Designing a minibinder against a bacterial toxin 44 domain protein

The target is a bacterial toxin 44 domain-containing protein from Gammaproteobacteria. Its sequence here, possibly one domain of the whole, is: MPIYPTAPEGVSVDENMKMIRSKFGRIVGPGDYYWFYEQVRNKGPWDFKQVGSFENFGNFHYGAVGYAGGIPEPILLRAAGCAQMKAGTSLDNWGSCWGGEPYGDDPHDQYYISLGIEYAKNKGY

The starting design is a 68-residue minibinder: DFDFTKLTGEEFYAVLMFLLLSLKDRFQKNHNPEEAKKIVAKYKEIVDEDDDTLESLEEVQKILDEAN

The two are predicted to dock like this:
């Protein structure tokens, strides 16, 4: 089994996956994406990238909860790249979020997002 | 349906990008690309001329055109 990032005190990926699954509609719509953005954005409740050694967990959590909520894997991976490019922190050899891997994102971050997605799949999402 | 006029620039970018990525994936091969093109045109009506999302809208339009 892969080694999953350690969660911060008081944070349960499984509880958050369950909550988002019950919250989102069958087809994830604009209101769902807005709510999701509000959770994962800089300084949102689900922003773990600014907490010391929890950056890897943050990417894992984003992938896991996004997928559990019904967001397809390609959209989660590409959206992270789009955000990296918008922030002006994407490197030229990371490509574009409309292109190939790593979609304009840091490959390290993409790995942990994918790991979170696989975790959600293994949990039956 | 969803009111884009209440969103900040960052919120607008994020929501629209999720919707455009979703549109690409859901309609490219298994849905009517012409219906998806109408949706892209609708989004173009609400985007300011100098908005960062214009390039993304053009990318989606190009992908849908090639799917025919």
């Amino acid at each position: 089994m892969p080694i999953y990032p350690t969660a911060p005190e008081g944070v349960s990926v499984d509880e958050n996956m369950k909550m988002i699954r019950s919250k989102f509609g069958r087809i994830v719509g604009p209101g769902d994406y807005y709510w999701f953005y509000e959770q994962v954005r800089n300084k949102g409740p689900w922003d773990f990238k600014q907490v010391g050694s929890f950056e890897n967990f943050g990417n894992f959590h984003y992938g896991a909860v996004g997928y559990a909520g019904g967001i397809p894997e390609p959209i989660l991976l590409r959206a992270a790249g789009c955000a990296q490019m918008k922030a002006g922190t994407s490197l030229d050899n990371w490509g574009s979020c409309w292109g190939g891997e790593p979609y304009g994102d840091d490959p390290h971050d993409q790995y942990y997002i994918s790991l979170g997605i696989e975790y959600a799949k293994n949990k039956g999402y | 349906d969803f009111d884009f006029t209440k969103l900040t620039g960052e919120e607008f970018y994020a929501v629209l990008m999720f919707l455009l990525l979703s549109l690409k994936d859901r309609f490219q091969k298994n849905h009517n690309p012409e219906e998806a093109k109408k949706i892209v045109a609708k989004y173009k009506e609400i985007v300011d001329e100098d908005d960062d999302t214009l390039e993304s809208l053009e990318e989606v339009q190009k992908i849908l055109d090639e799917a025919n």

The target's site is mostly helical. One part includes P30, Y33, Y34, Y37 and E38, and another includes I75, R78, A79, C82 and K86, with W98 on a loop. The binder lays its first helix across both, while its opening loop meets target P30 and Y34 and its third helix meets target K86 and W98. Every structure and binding outcome below is a computed prediction, with no experiment behind it. Each trial makes substitutions in the best binder so far, the running best.

Problem. True or false: E11Q/L19T is predicted to weaken binding.

Solution. True, predicted binding is weaker, and the starting design stays. Binder Q11 keeps its packing on target Y34 and Y37 and replaces a like-charge encounter with target E38 by a hydrogen bond. But the shorter T19 only grazes target P30 and Y33, and binder M17 leaves target W98. The lost packing may outweigh the new bond.

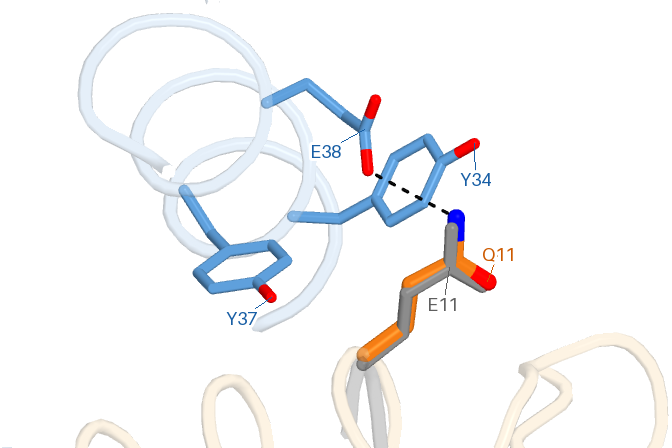
E11Q beside target Y34, Y37 and E38, with the old side chain gray, the new one orange and target residues blue. These views use one predicted model apiece and draw its polar contacts as dashes; some don't hold up in repeat predictions, and the text doesn't count them.

Problem. Would the L19Q/K24L/H31G variant be expected to bind less well than the running best?

Solution. No, it is expected to bind about as well, and it is not kept. Binder L24 still lies against target W98 and removes a positive charge near target R78. Binder Q19 holds target P30 but releases Y33, which gains a hydrogen bond from binder S22. Loop position 31 has no lasting target contact. Gains and losses may cancel.

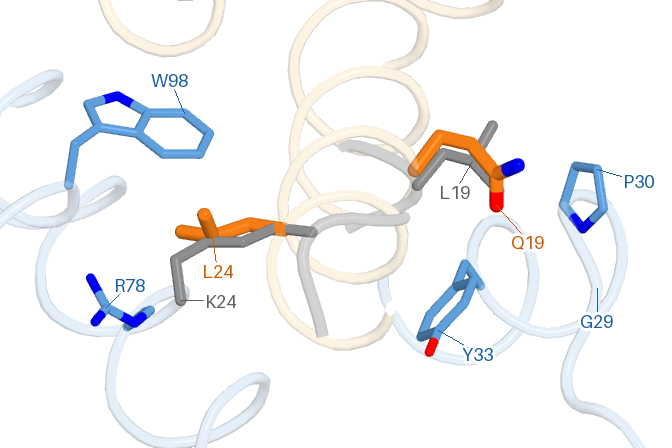
L19Q and K24L with target P30, Y33, R78 and W98.

Problem. After D52S/E59D/V60E, how well does this binder bind?

Solution. Far less well, the prediction says. These third-helix positions supply a salt bridge from binder D52 to target K86 and packing from binder E59 and V60 on target W98. The variant cannot be placed reliably, so its contacts are unknown. Removing the bridge's charge and putting a carboxylate against an aromatic ring are both plausible costs.

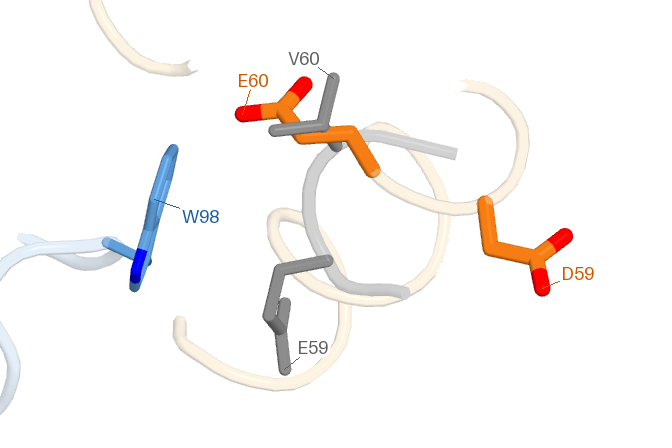
V60E and E59D beside target W98.

Problem. True or false: F2E weakens the modelled binding.

Solution. True, and by a large margin, leaving no trustworthy model of the complex. In the binder's opening loop, F2 covers target P30, G31 and Y34. Proline and tyrosine rings are good partners for phenylalanine, and a charged glutamate probably cannot stand in for it.

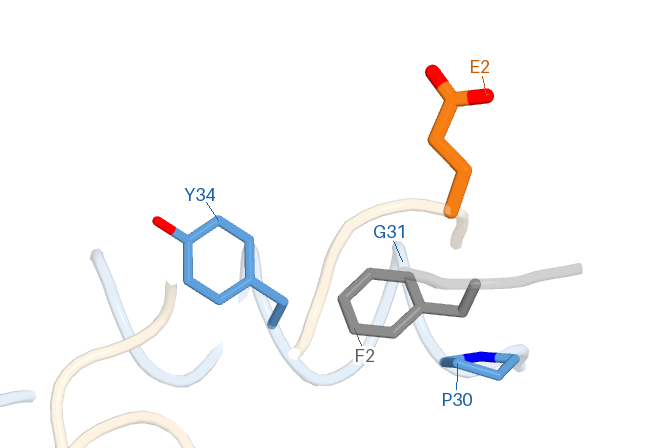
F2E beside target P30, G31 and Y34.

Problem. Would L19I/S22F be predicted to bind less well than the running best?

Solution. Yes, the prediction is far poorer, and the binder's placement is uncertain. Beforehand, binder L19 rests on target P30 and Y33, while binder S22 just brushes target Y33 and I75. Phenylalanine may be too bulky there, or isoleucine's branch near the backbone may fit badly. The trial cannot separate the two.

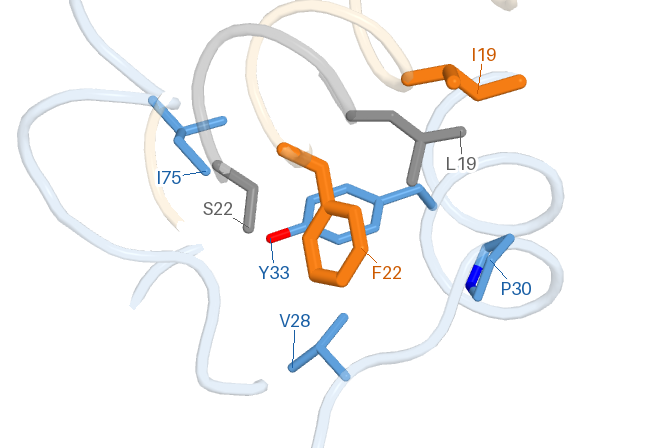
S22F and L19I with target V28, P30, Y33 and I75.

Problem. How well does the binder bind after F18D?

Solution. It is predicted to bind much less well, with no dependable bound arrangement. Binder F18 sits midway along the first helix, among target Y33, F36, I75 and A79. Aspartate removes the ring and offers a charge to a hydrophobic pocket, where shedding its water is likely to be costly.

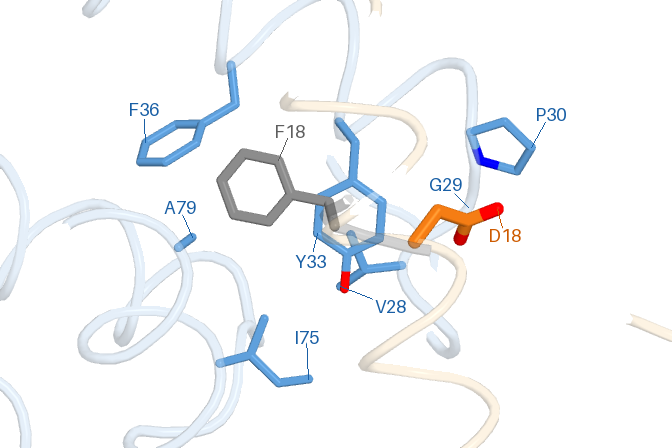
F18D, laid onto the earlier design's pose, with target Y33, F36, I75 and A79.

Problem. True or false: L19G/D52N makes for a weaker predicted binder.

Solution. True, predicted binding falls steeply, and the new contacts cannot be read. Glycine deletes the side chain that meets target P30 and Y33, and it tends to loosen helices. Asparagine removes the charge that pairs with target K86. Either could be responsible.

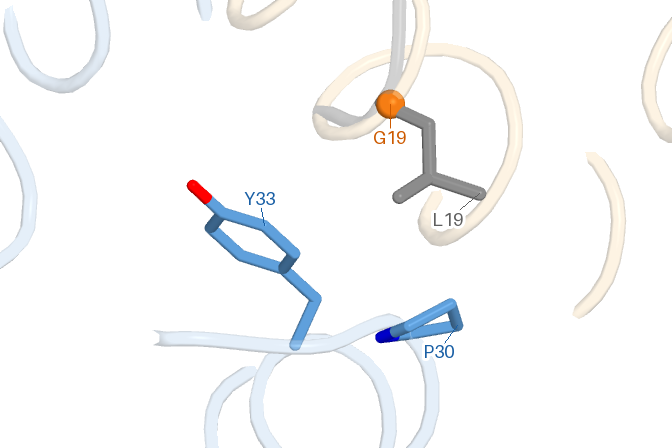
L19G beside target P30 and Y33.

Problem. Would the F2D/V15T/L64I variant be expected to bind less well than the running best?

Solution. Yes, it is expected to be far weaker, and no reliable complex emerges. Binder V15 normally touches target P30 and Y34, whereas binder L64 has no stable target contact. F2D resembles F2E, an acid replacing the ring, and may be enough to explain the fall, though it is not isolated here.

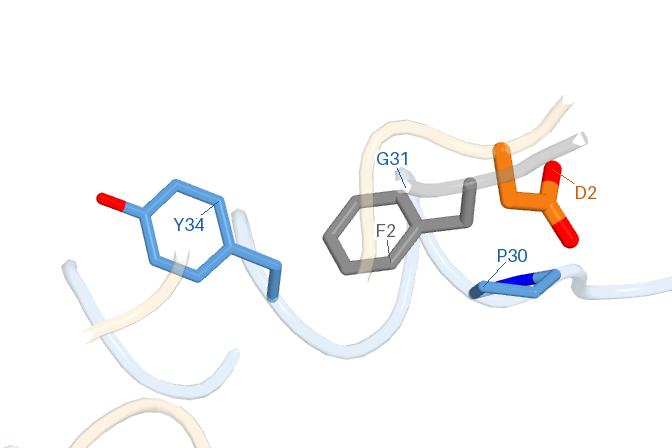
F2D with target P30, G31 and Y34.

Problem. After Q28E/E59K, how well does this binder bind?

Solution. Better than before, by prediction, so it becomes the running best. Binder K59 leans on target W98 as the glutamate does, and position 28 has no steady target partner in either model. Lysine's long, positively tipped chain can suit a tryptophan ring, but the contacts do not explain the gain.

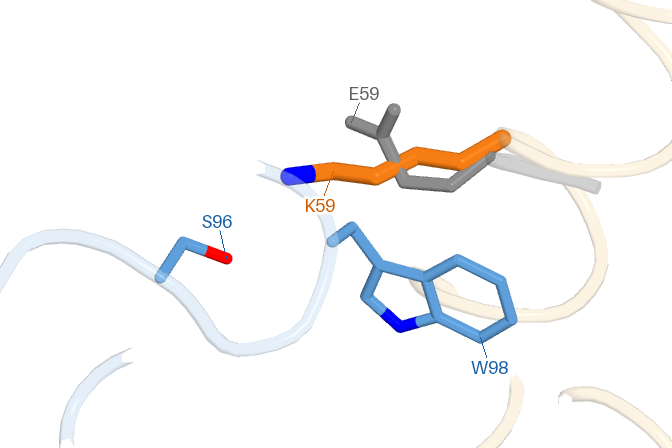
E59K beside target S96 and W98.

Problem. True or false: F2L/E10F/E11K weakens computed binding.

Solution. True, computed binding is much weaker. Binder F10 gains packing on target Y37 and K86, and binder K11 forms a salt bridge with target E38. Yet K11 leaves target Y34, L2 misses target G31, and binder V15 loses target P30. The new contacts apparently cannot make up for thinner coverage of this patch.

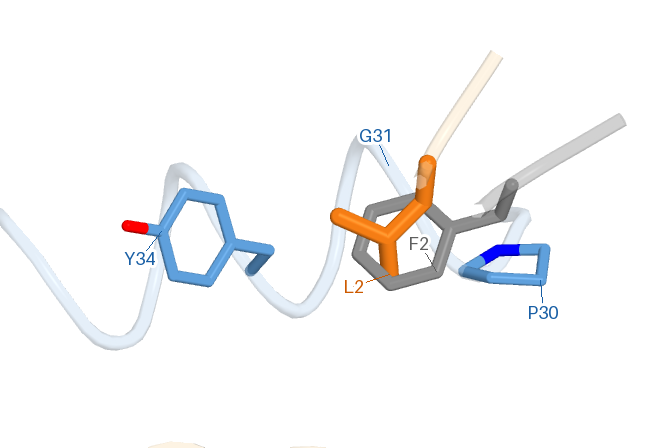
F2L with target P30, G31 and Y34.

Problem. Would L19Q/K24L/S56E be predicted to bind less well than the running best?

Solution. No, it is predicted to bind better, and all three substitutions carry forward. Again binder Q19 keeps target P30, binder S22 hydrogen-bonds to target Y33, and L24 removes a like charge near target R78. Binder E56 retains the serine's hydrogen bond to target W98, though not its packing. Binder L21 takes over from Y13 at target C82, and binder I63 reaches target W98. Since L19Q/K24L is neutral alongside H31G, the difference could lie in S56E, the retained H31 or the Q28E/E59K background.

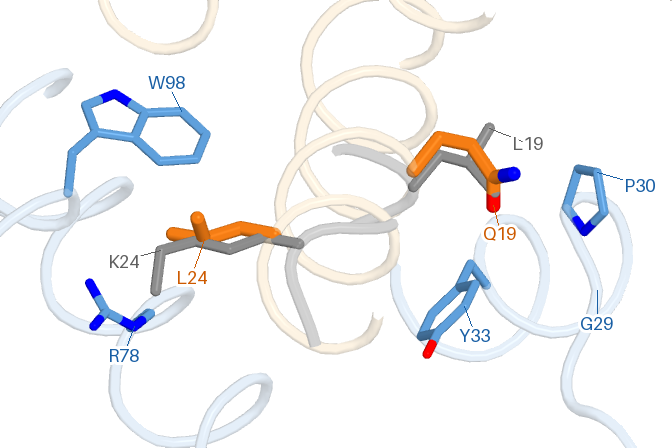
L19Q and K24L beside target P30, Y33, R78 and W98.

Problem. How well does the binder bind after L21W/L24D/D25L?

Solution. Predicted binding is far worse, with no convincing placement. Binder L21 nestles among target I75, R78, A79, C82 and W98, where tryptophan may not fit. L24D also puts a charge where leucine meets target W98, and D25L alters a contact with target I75, so the blame cannot be assigned.

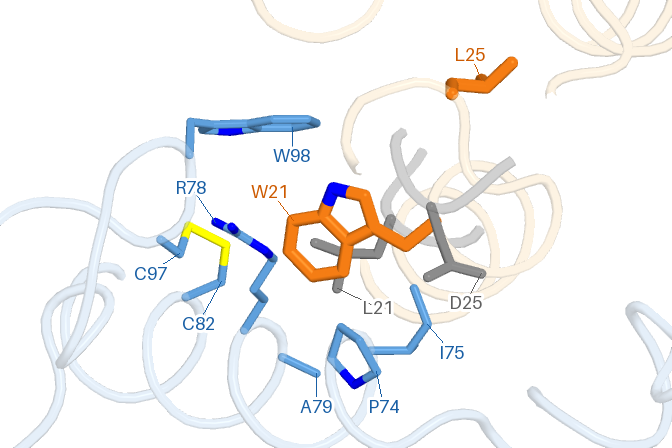
L21W and D25L with target I75, R78, A79, C82 and W98.

Problem. True or false: V15T/L57A is predicted to weaken binding.

Solution. True, the predicted loss is large. Binder T15 keeps target Y34 but loses P30, a modest change for such a fall. Position 57 has no persistent target contact before or after. Trimming its leucine might undermine the binder's own core, which the interface contacts cannot show.

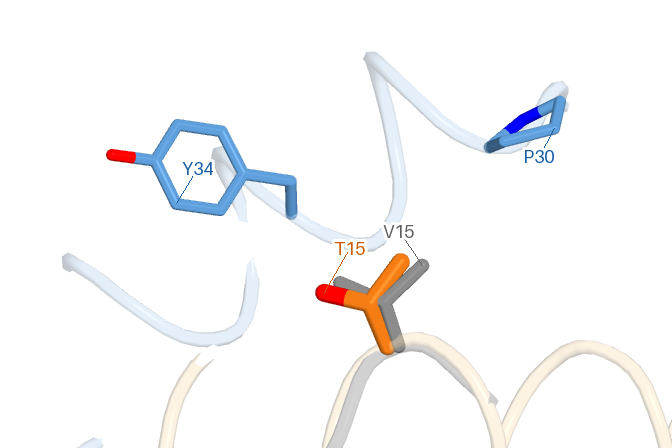
V15T beside target P30 and Y34.

Problem. Would the E11Q/V15T/L23I variant be expected to bind less well than the running best?

Solution. No, it is expected to bind better and becomes the running best. Binder Q11 again trades repulsion from target E38 for a hydrogen bond, and T15 again gives up target P30. Position 23 stays out of the interface. Binder L24 now reaches target R78 and binder D25 reaches target P72, while binder I63 leaves target W98. Charge relief is a plausible contributor. Both E11Q and V15T can evidently belong to an improved design, which casts suspicion on their earlier companions L19T and L57A.

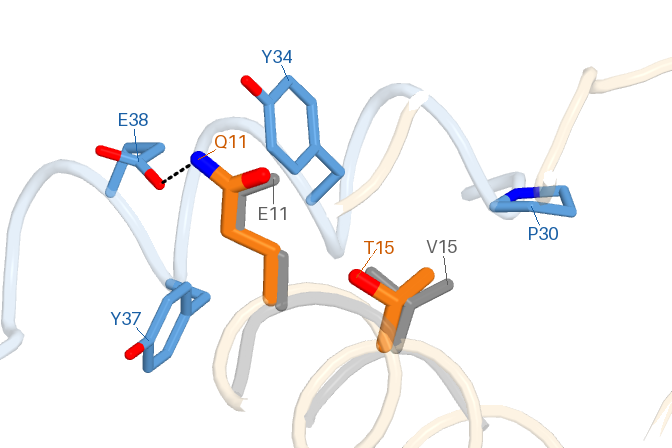
E11Q and V15T with target P30, Y34, Y37 and E38.

Problem. After R26D/I39L/E49D, how well does this binder bind?

Solution. About as well as before, by prediction, so the running best stands. The positions lie in the first helix, the second helix and a loop, and none engages the target steadily in either design. That may be why even a charge reversal passes unnoticed.

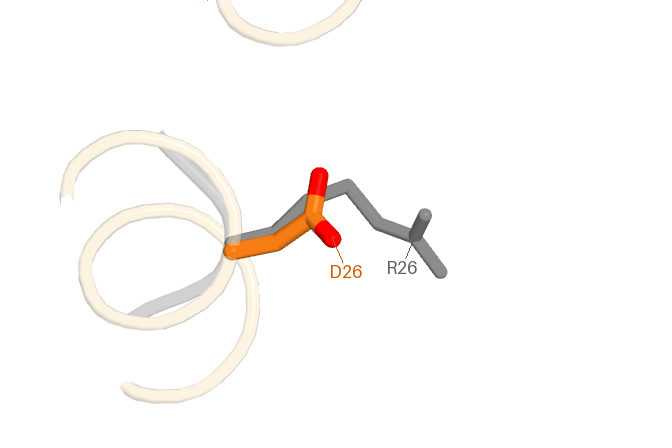
R26D, with no target residue near enough to draw.

Problem. True or false: A14M/L20A weakens the modelled binding.

Solution. True, modelled binding drops sharply. Binder M14 keeps target Y37 and extends to A79 and A83, while binder E10 and Y13 gain packing on target Y37 and C82 respectively. However, A20 scarcely reaches target W98, binder M17 and L21 lose target C82, and binder L24 loses target R78. Methionine may nudge the helix out of place, or the lost leucine may be the larger cost.

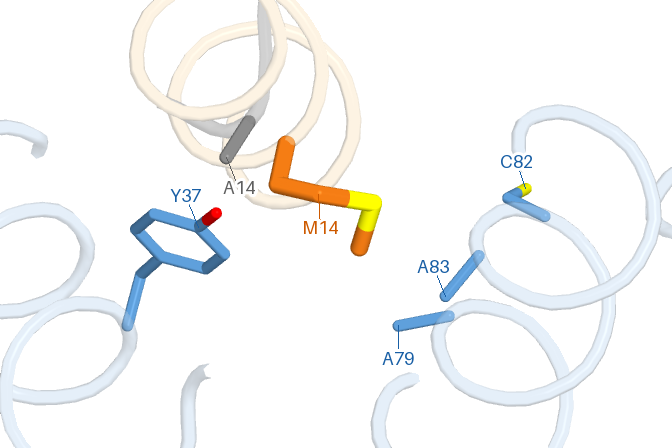
A14M with target Y37, A79, C82 and A83.

Problem. Would D51E be predicted to bind less well than the running best?

Solution. No, predicted binding improves, and the substitution is kept. The gain belongs to D51E alone, yet neither residue holds a target contact that would explain it. Glutamate generally favors helices more than aspartate does, so it may steady the binder's third helix.

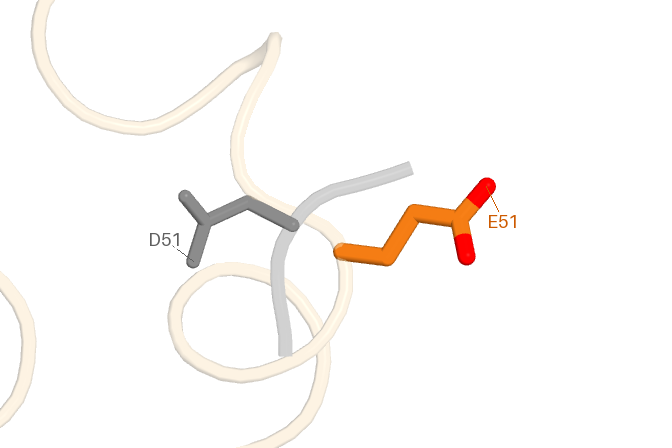
D51E, with no target residue close enough to show.

Problem. How well does the binder bind after F2R/V60A?

Solution. It is predicted to bind far less well, and its position on the target is unresolved. Arginine replaces the ring covering target P30, G31 and Y34, while alanine shortens a contact with target W98. Either may hurt, and the result agrees with the other variants that give up binder F2.

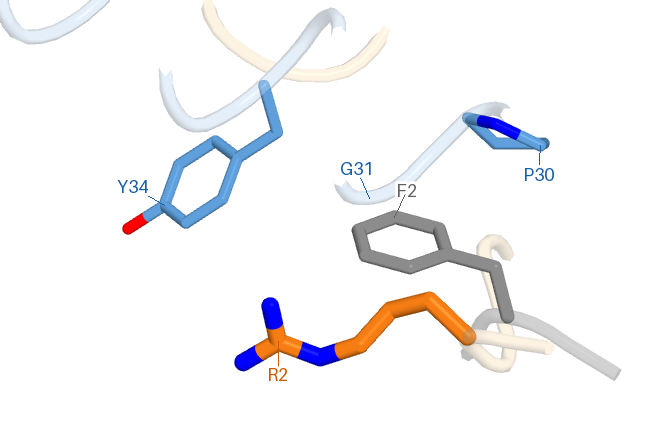
F2R, laid onto the earlier design's pose, with target P30, G31 and Y34.

The overall best design carries E11Q/V15T/L19Q/L23I/K24L/Q28E/D51E/S56E/E59K. It is predicted to bind far better than the start, and its interface is modelled with confidence. Its sequence is: DFDFTKLTGEQFYATLMFQLLSILDRFEKNHNPEEAKKIVAKYKEIVDEDEDTLEELEKVQKILDEAN

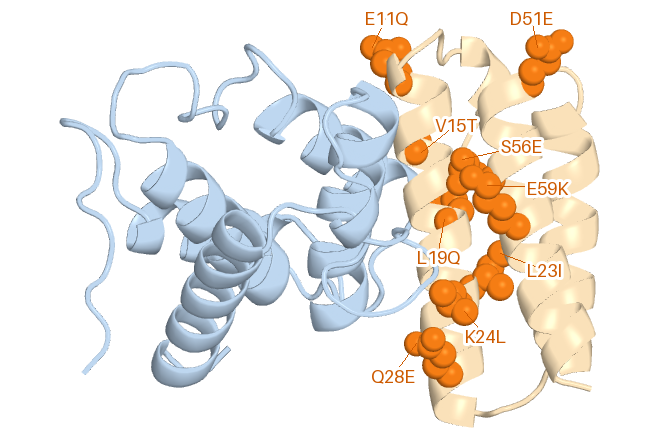
The whole final complex, with the target pale blue, the binder pale orange and side chains that differ from the start as orange spheres.

What, then, does this target want? The predictions favor aromatic rings at two binder positions: F2 over target P30, G31 and Y34, and F18 among target Y33, F36, I75 and A79. An acid at either position alone is enough for a large predicted loss. They also favor nonpolar side chains around target W98, supplied by binder M17, L20, L21, L24 and V60, and a small A14 against target Y37, although this rests on contacts and combined substitutions.

Around that core, the favored design matches the target's polar groups. Neutral binder Q11 hydrogen-bonds to target E38, binder D52 pairs with target K86, and in the final model binder E28 forms a salt bridge with target R78. Binder E56 and K59 give target W98 a hydrogen bond and further packing. Threonine at binder position 15 and glutamine at 19 are accommodated, and glutamate is preferred to aspartate at 51.

The predictions argue against replacing binder F2 or putting charge into the hydrophobic contacts. Less directly, they discourage adding bulk at binder positions 14, 21 or 22, shrinking 19, 20, 57 or 60, and neutralizing D52. New contacts appear to be worth little when they come at the expense of the packing already in place.